A tryptophan on a helix, with two phenylalanines and a proline-bearing loop nearby, marks the binding site on this target, a nuclear transport factor 2 family protein from Oligoflexus. The binder is a 63-residue helical miniprotein.

Target sequence: MSKTPKEIWEIQHNLVLNFDVDQHAELFAEDGVWEFPRAPQGSKVKLEGRDAIREWVIENAKSSQEAGHRVLGYEEIVIHETSDPSVIVVEFDLHGEVTHTGERFRRSYVQVLRVRDGKIVSLRDYFN

Starting binder: METEMDELYEAGQRILAAPGDFDEEEVRAVIRGIDLMPPVPGFVKQRRELIEVLARKREARRR

Structure prediction before any mutation:
Amino acid sequence: MSKTPKEIWEIQHNLVLNFDVDQHAELFAEDGVWEFPRAPQGSKVKLEGRDAIREWVIENAKSSQEAGHRVLGYEEIVIHETSDPSVIVVEFDLHGEVTHTGERFRRSYVQVLRVRDGKIVSLRDYFN
Amino acid sequence: METEMDELYEAGQRILAAPGDFDEEEVRAVIRGIDLMPPVPGFVKQRRELIEVLARKREARRR
Repeated sequence: MSKTPKEIWEIQHNLVLNFDVDQHAELFAEDGVWEFPRAPQGSKVKLEGRDAIREWVIENAKSSQEAGHRVLGYEEIVIHETSDPSVIVVEFDLHGEVTHTGERFRRSYVQVLRVRDGKIVSLRDYFN
Repeated sequence: METEMDELYEAGQRILAAPGDFDEEEVRAVIRGIDLMPPVPGFVKQRRELIEVLARKREARRR
């Protein structure tokens, strides 16, 4: 029995907290896609395929550690089911800390997640 | 926010295109701005490159 989109979302975000880049990439289908629709036009990237996503996950984890950014957790989670059972929309806040100053920060996200056969086939990140 | 992120990304690109035209404080200011933004591939790559610019400027000052 395949994991639901909600279960996959929860697993993904735990893997982010633990910096588990290999298992994070494995959550995506081989042809999975990760998009950032609100990114600056010149920096907009569509990550196509698990290999491209793995490279991104590794680079993002490295960059966060070098910046001293620590994810403390995810709060204000609201999960919306859609008429397509493979698709959910998740609203949440990421809470973090800058380790060298103790300064706290918050980022608000809306993600559109599609899951097929227990793997992510599409993830669109909307940040605000 | 889109305009603010676009302007920040373009500022970083200007530094990378002509590092000698910008001082260390200007490079640090862009890096600080990037750190306030949600991480996306373009910004993460740009941040790494800007850190290298900063390192080269610091090396040039060691005399």

All structures and binding changes here are computed, not measured. Each round edits the running best and is compared with it.

Round 1. Binder L36, on helix 2, only grazes target R107. Is L36R a good or bad idea for predicted binding?

Prediction: Good idea; modelled affinity rises sharply, and L36R joins the running best. The arginine also just grazes R107, while binder V44 gains contact with target N60. The contacts hardly explain so large a gain; perhaps this position suits a polar side chain better than a greasy one.

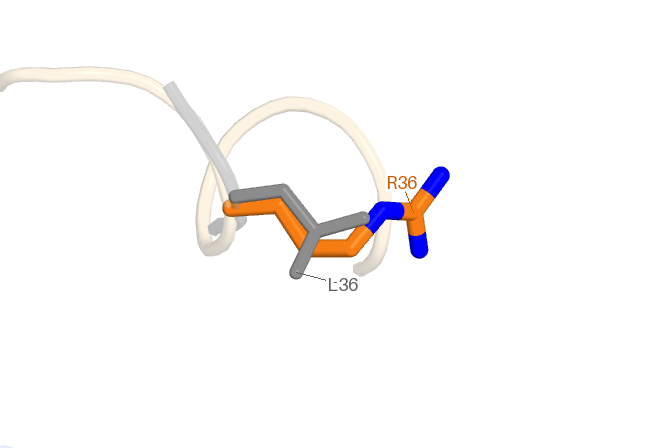
L36R, with no target residue close enough to draw; in close-ups the old side chain is gray, the new one orange and target residues blue. Dashes in these pictures mark polar contacts in a single prediction; only those that persist from model to model count as bonds in the text.

Round 2. Binder V44, on helix 3, rests against target W56, E59 and N60. If the running best acquired V44Q, which way would predicted binding move?

Prediction: Downward, so V44 stays. Glutamine keeps only the W56 contact. A flexible, polar side chain probably covers this stretch of target helix less well than a branched hydrocarbon.

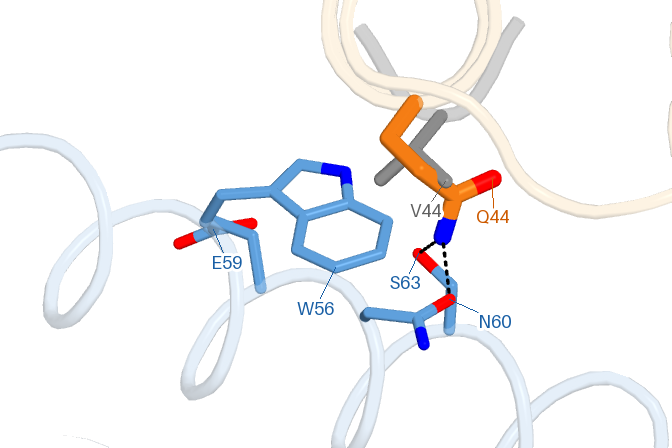
V44Q with target W56, E59, N60 and S63.

Round 3. Binder Y9, on helix 1, lies against target P40 and S43, and binder R48, on helix 3, forms a salt bridge with target E59. In which direction does Y9V+R48Y push predicted binding?

Prediction: Steeply downward, with no reliable pose, and the pair is dropped. Losing either the ring against the proline or the charge opposite the glutamate could be responsible.

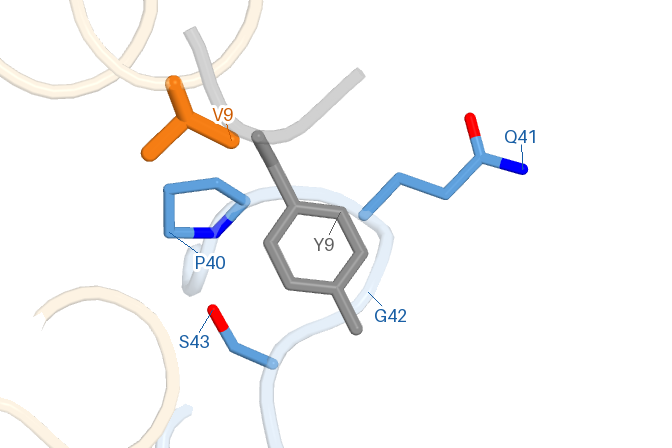
Y9V with target P40, Q41, G42 and S43.

Round 4. Binder P41, at the start of helix 3, nestles among target F36, L47 and W56, while binder V44 touches target W56, E59 and N60. Would P41K+V44T be a step backward?

Prediction: Yes, modelled binding worsens greatly, and neither edit is kept. The binder cannot be placed with confidence. A charged lysine seems ill suited to that hydrophobic pocket, though threonine's polarity may contribute too.

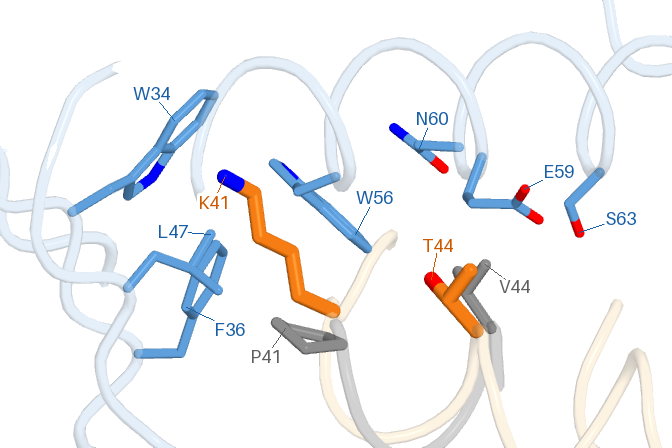
P41K+V44T laid onto the earlier design's pose, with target F36, L47, W56, E59 and N60.

Round 5. Binder P41 still sits against target F36, L47 and W56. Does the P41L variant lose or gain predicted affinity?

Prediction: It loses a great deal, and P41 stays. Again no dependable pose emerges. Being hydrophobic is apparently not enough: proline's compact ring and restricted backbone may both matter.

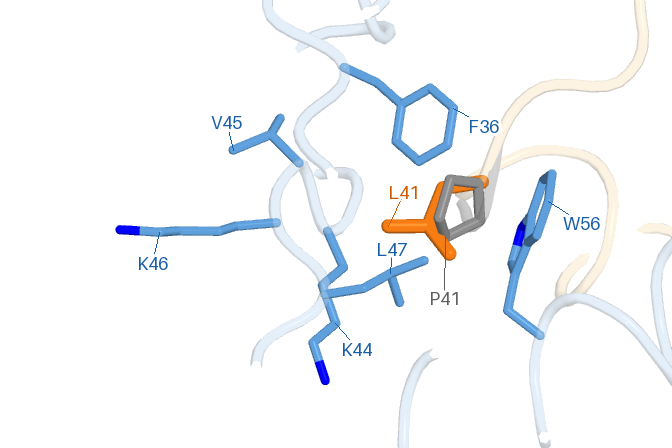
P41L with target F36, K44, L47 and W56.

Round 6. Binder R36 makes only glancing contact with target R107. True or false: R36I would boost predicted affinity.

Prediction: False; it falls sharply, the pose becomes uncertain, and R36 stays. So faint a contact cannot account for this, but like leucine, isoleucine is a hydrophobe where polarity seems preferred.

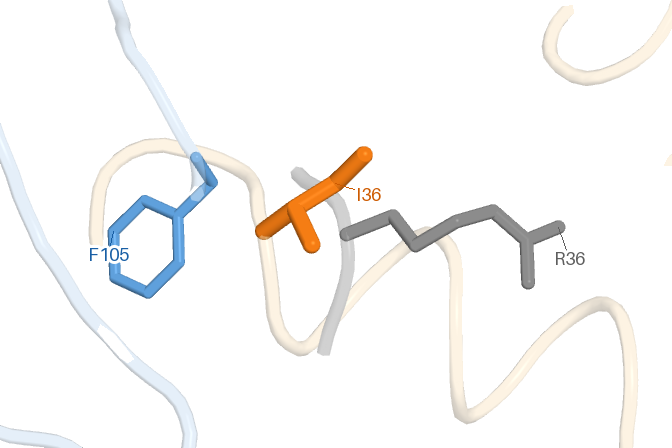
R36I with target F105.

Round 7. Binder E2, on helix 1, and R28, on helix 2, have no steady hold on the target in the running best. Is E2P+R28E a good or bad idea?

Prediction: Neither, really. Modelled binding holds steady, and the pair is not adopted. The new residues make no lasting contact either, which probably explains the indifference.

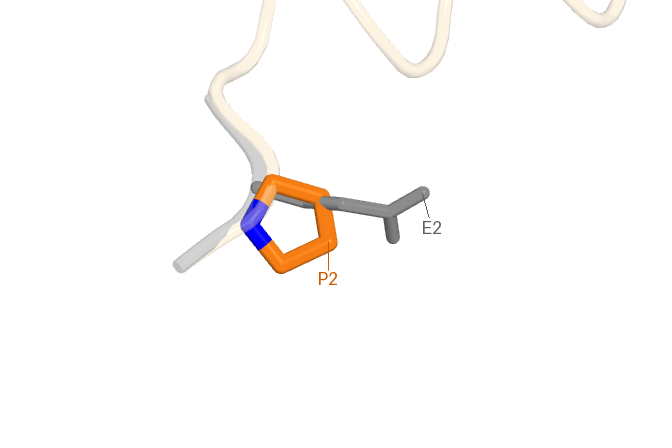
E2P, with no target residue close enough to draw.

Round 8. Binder E7, on helix 1, has no regular target partner, while binder P38, in the loop before helix 3, leans on target R107 and F127. With E7R+P38M, which way would predicted binding move?

Prediction: Far downward, and both edits are discarded. Binder R7 finds no partner, and M38 keeps target F127 but trades R107 for Y109. Binder D6 loses its hydrogen bond to the backbone of target Q41. A looser loop could be the cause, but so could the charge reversal on helix 1.

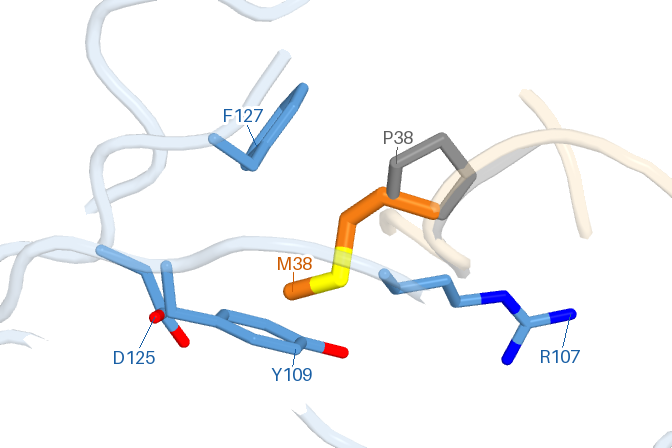
P38M with target R107, Y109, D125 and F127.

Round 9. Binder M5, on helix 1, touches target P40 and F127, and binder P38 touches target R107 and F127. In which direction does M5V+P38M push predicted binding?

Prediction: Downward, leaving the running best unchanged. The shorter valine reaches only target P40, and methionine meets target Y109, D125 and F127. Binder P39 picks up target R107, but binder V44 loses target N60 and binder R47 loses its salt bridge to target E66. Both variants containing P38M decline, which casts suspicion on it without isolating it.

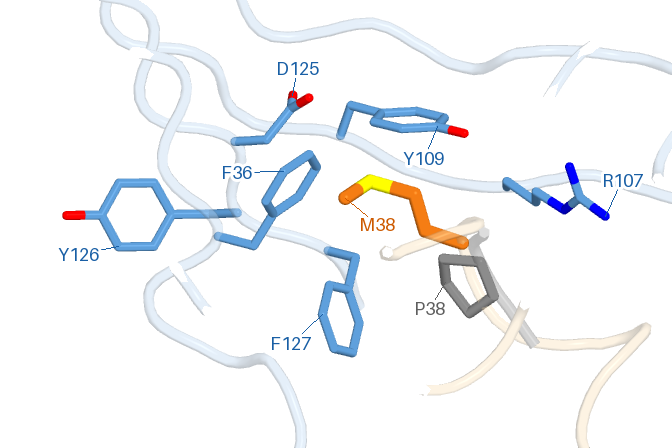
P38M with target F36, R107, Y109, D125 and F127.

Round 10. Binder F43, on helix 3, lies against target P40. Would F43T be a step backward?

Prediction: No, more like standing still, and F43 is retained. Threonine also touches target P40, although binder V44 slips off target N60. The aromatic ring appears dispensable here.

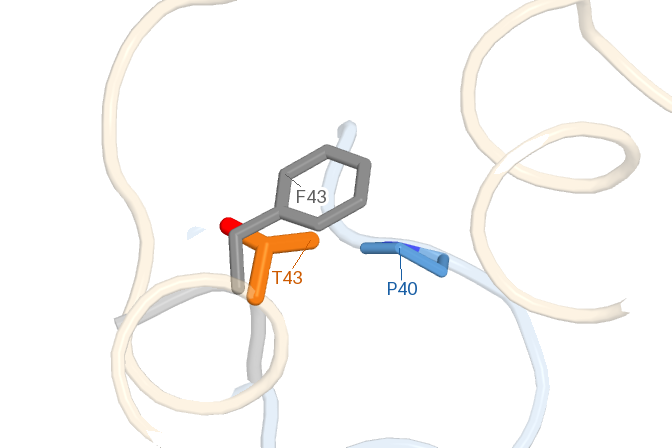
F43T with target P40.

Round 11. Binder P38 rests on target R107 and F127. Does the P38Y variant lose or gain predicted affinity?

Prediction: It loses heavily and is set aside. Tyrosine lands on target H69 and F105 instead. Binder Y9 gains target G42 and binder P41 gains target F127, but binder P39, V40 and P41 lose target N60, F36 and L47, respectively. Replacing the rigid proline with a bulky ring seems to shift the whole loop from its seat.

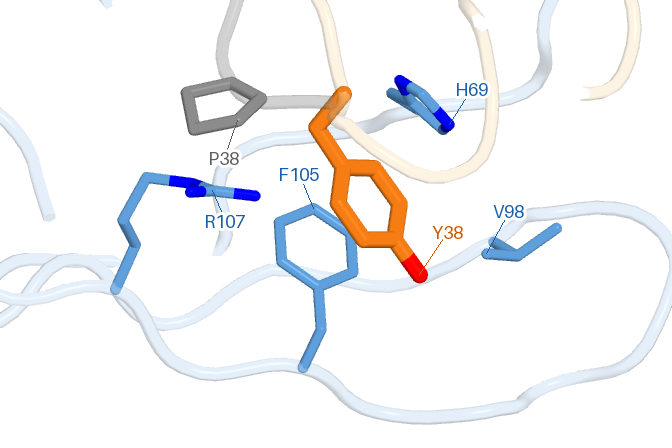
P38Y with target H69, V98, F105 and R107, the old binder laid onto the new pose.

Round 12. Binder M5 spans target P40 and F127, and binder R36 brushes target R107. True or false: M5I+R36M would boost predicted affinity.

Prediction: False; it drops steeply, and neither edit survives. Isoleucine, like valine, misses target F127, while methionine still only brushes R107. Binder P41 gains target V45, and binder V44 loses target N60. Shorter reach at position 5 or lost polarity at 36 could each be to blame.

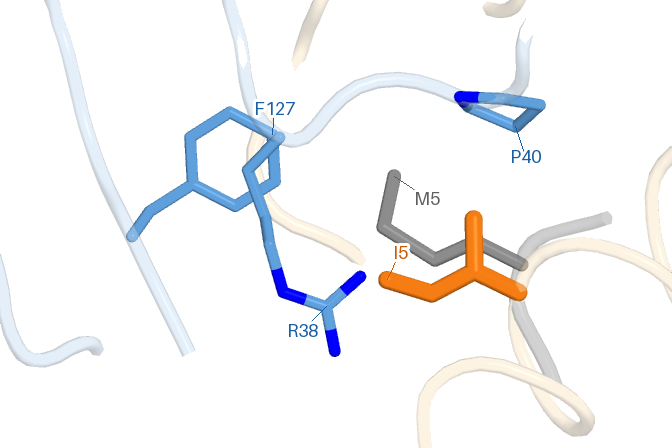
M5I with target R38, P40 and F127.

Round 13. Binder M37, in the loop, hydrogen-bonds to target R107 through its backbone. Is M37Y a good or bad idea?

Prediction: Bad idea; modelled binding drops sharply, and M37 stays. The hydrogen bond persists. Binder V44 loses target N60, but that also happened harmlessly with F43T, so the contacts leave this result unexplained.

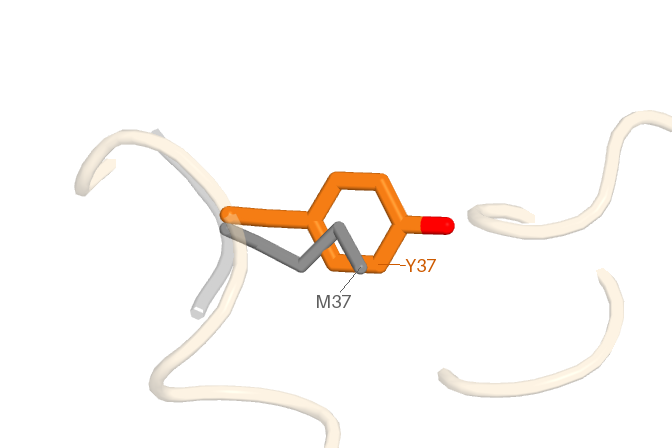
M37Y, with no target residue close enough to draw.

Round 14. Binder E2 has no steady target contact, and binder R36 skims target R107. If the running best acquired E2P+R36L, which way would predicted binding move?

Prediction: Downward, so the pair is rejected. Neither position's contacts change. Since E2P was part of a neutral pair earlier, the return to leucine is the likelier cause, in keeping with round 1.

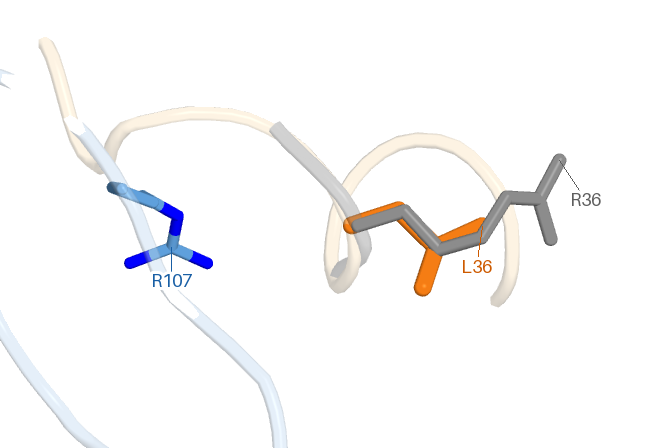
R36L with target R107.

Round 15. Binder P41 occupies the pocket formed by target F36, L47 and W56. In which direction does P41A push predicted binding?

Prediction: Far downward, and P41 remains. Alanine keeps target F36 and L47 but falls short of W56. With both larger and smaller replacements faring poorly, proline probably supplies a particular shape as well as a firm start to the helix.

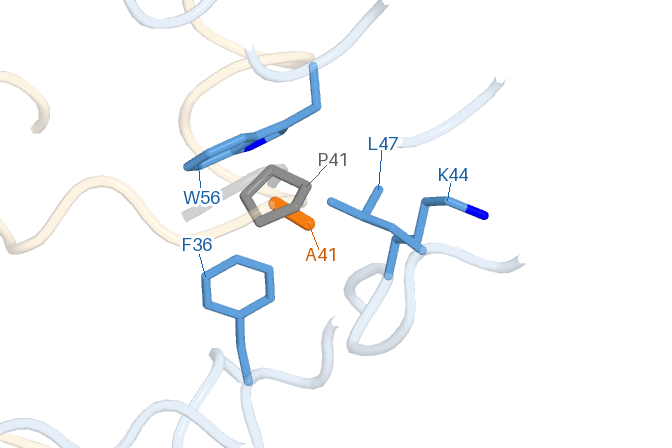
P41A with target F36, K44, L47 and W56.

Round 16. Binder V40, in the loop, touches target F36, A39 and F127, and binder V44 touches target W56, E59 and N60. Would V40T+V44I be a step backward?

Prediction: No, a step forward in modelled binding, and both edits enter the running best. Threonine keeps target A39 and F127 and exchanges F36 for P40. Isoleucine keeps all three of valine's partners and may fill the space more snugly. Both edits preserve a branched shape, but neither can be credited alone.

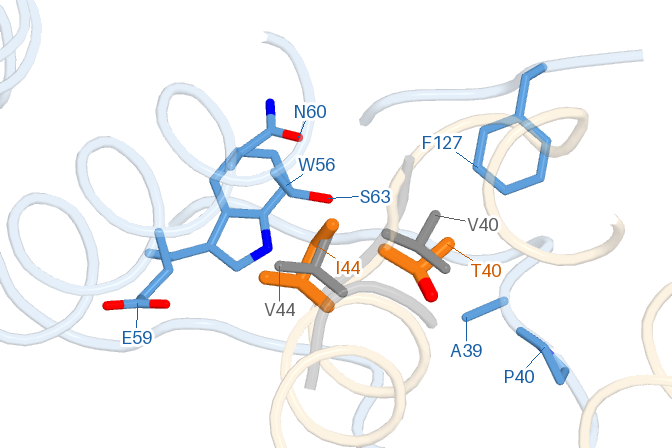
V40T+V44I with target A39, P40, W56, E59, N60 and F127.

Round 17. Binder K45, on helix 3, makes no lasting contact with the target. Does the K45F variant lose or gain predicted affinity?

Prediction: It gains, and K45F is carried forward. Phenylalanine settles against target E55 and W56. The backbone of binder P39 gains a hydrogen bond to target W56, and binder R48 adds a salt bridge to target E55, while binder D35 loses its backbone hydrogen bond with target R107. Enclosing more of the tryptophan probably explains the gain.

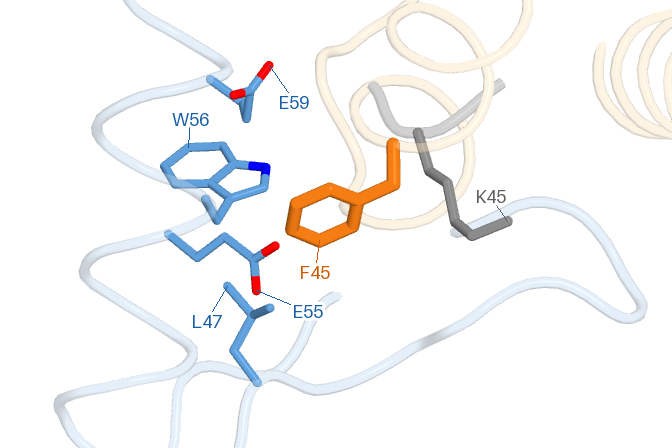
K45F with target L47, E55, W56 and E59.

The best design overall carries L36R+V40T+V44I+K45F. It has a confidently modelled interface and is predicted to bind far better than the start.

Final binder: METEMDELYEAGQRILAAPGDFDEEEVRAVIRGIDRMPPTPGFIFQRRELIEVLARKREARRR

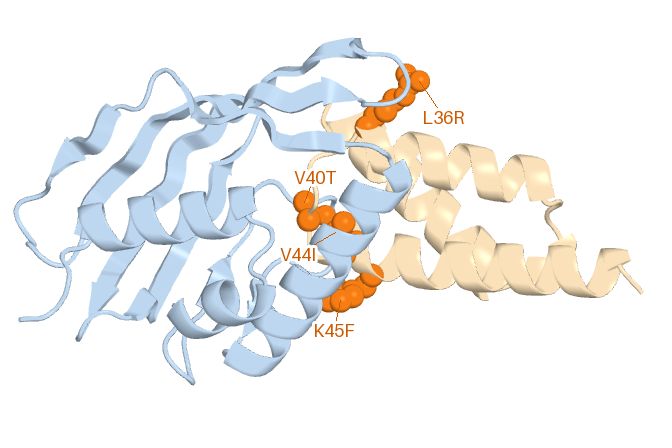
The final complex, with the target pale blue, the binder pale orange and side chains that differ from the start as orange spheres.

For this target, the predictions favor close packing around its W56: proline at binder position 41, in the pocket shared with target F36 and L47, a branched hydrophobe at 44 and an aromatic ring at 45. They also favor keeping binder P38 against target R107 and F127, with a small branched residue at 40. Arginine is preferred at binder 36 and methionine over tyrosine at 37, for reasons the contacts do not reveal.

Binder M5 and Y9 cover target P40, and binder R47 and R48 pair with target E66, E55 and E59. These look worth keeping, though none was tested alone, whereas binder 43 tolerates threonine. The predictions argue against replacing the prolines at binder 38 or 41, putting aliphatic hydrophobes or methionine at 36, or placing glutamine at 44.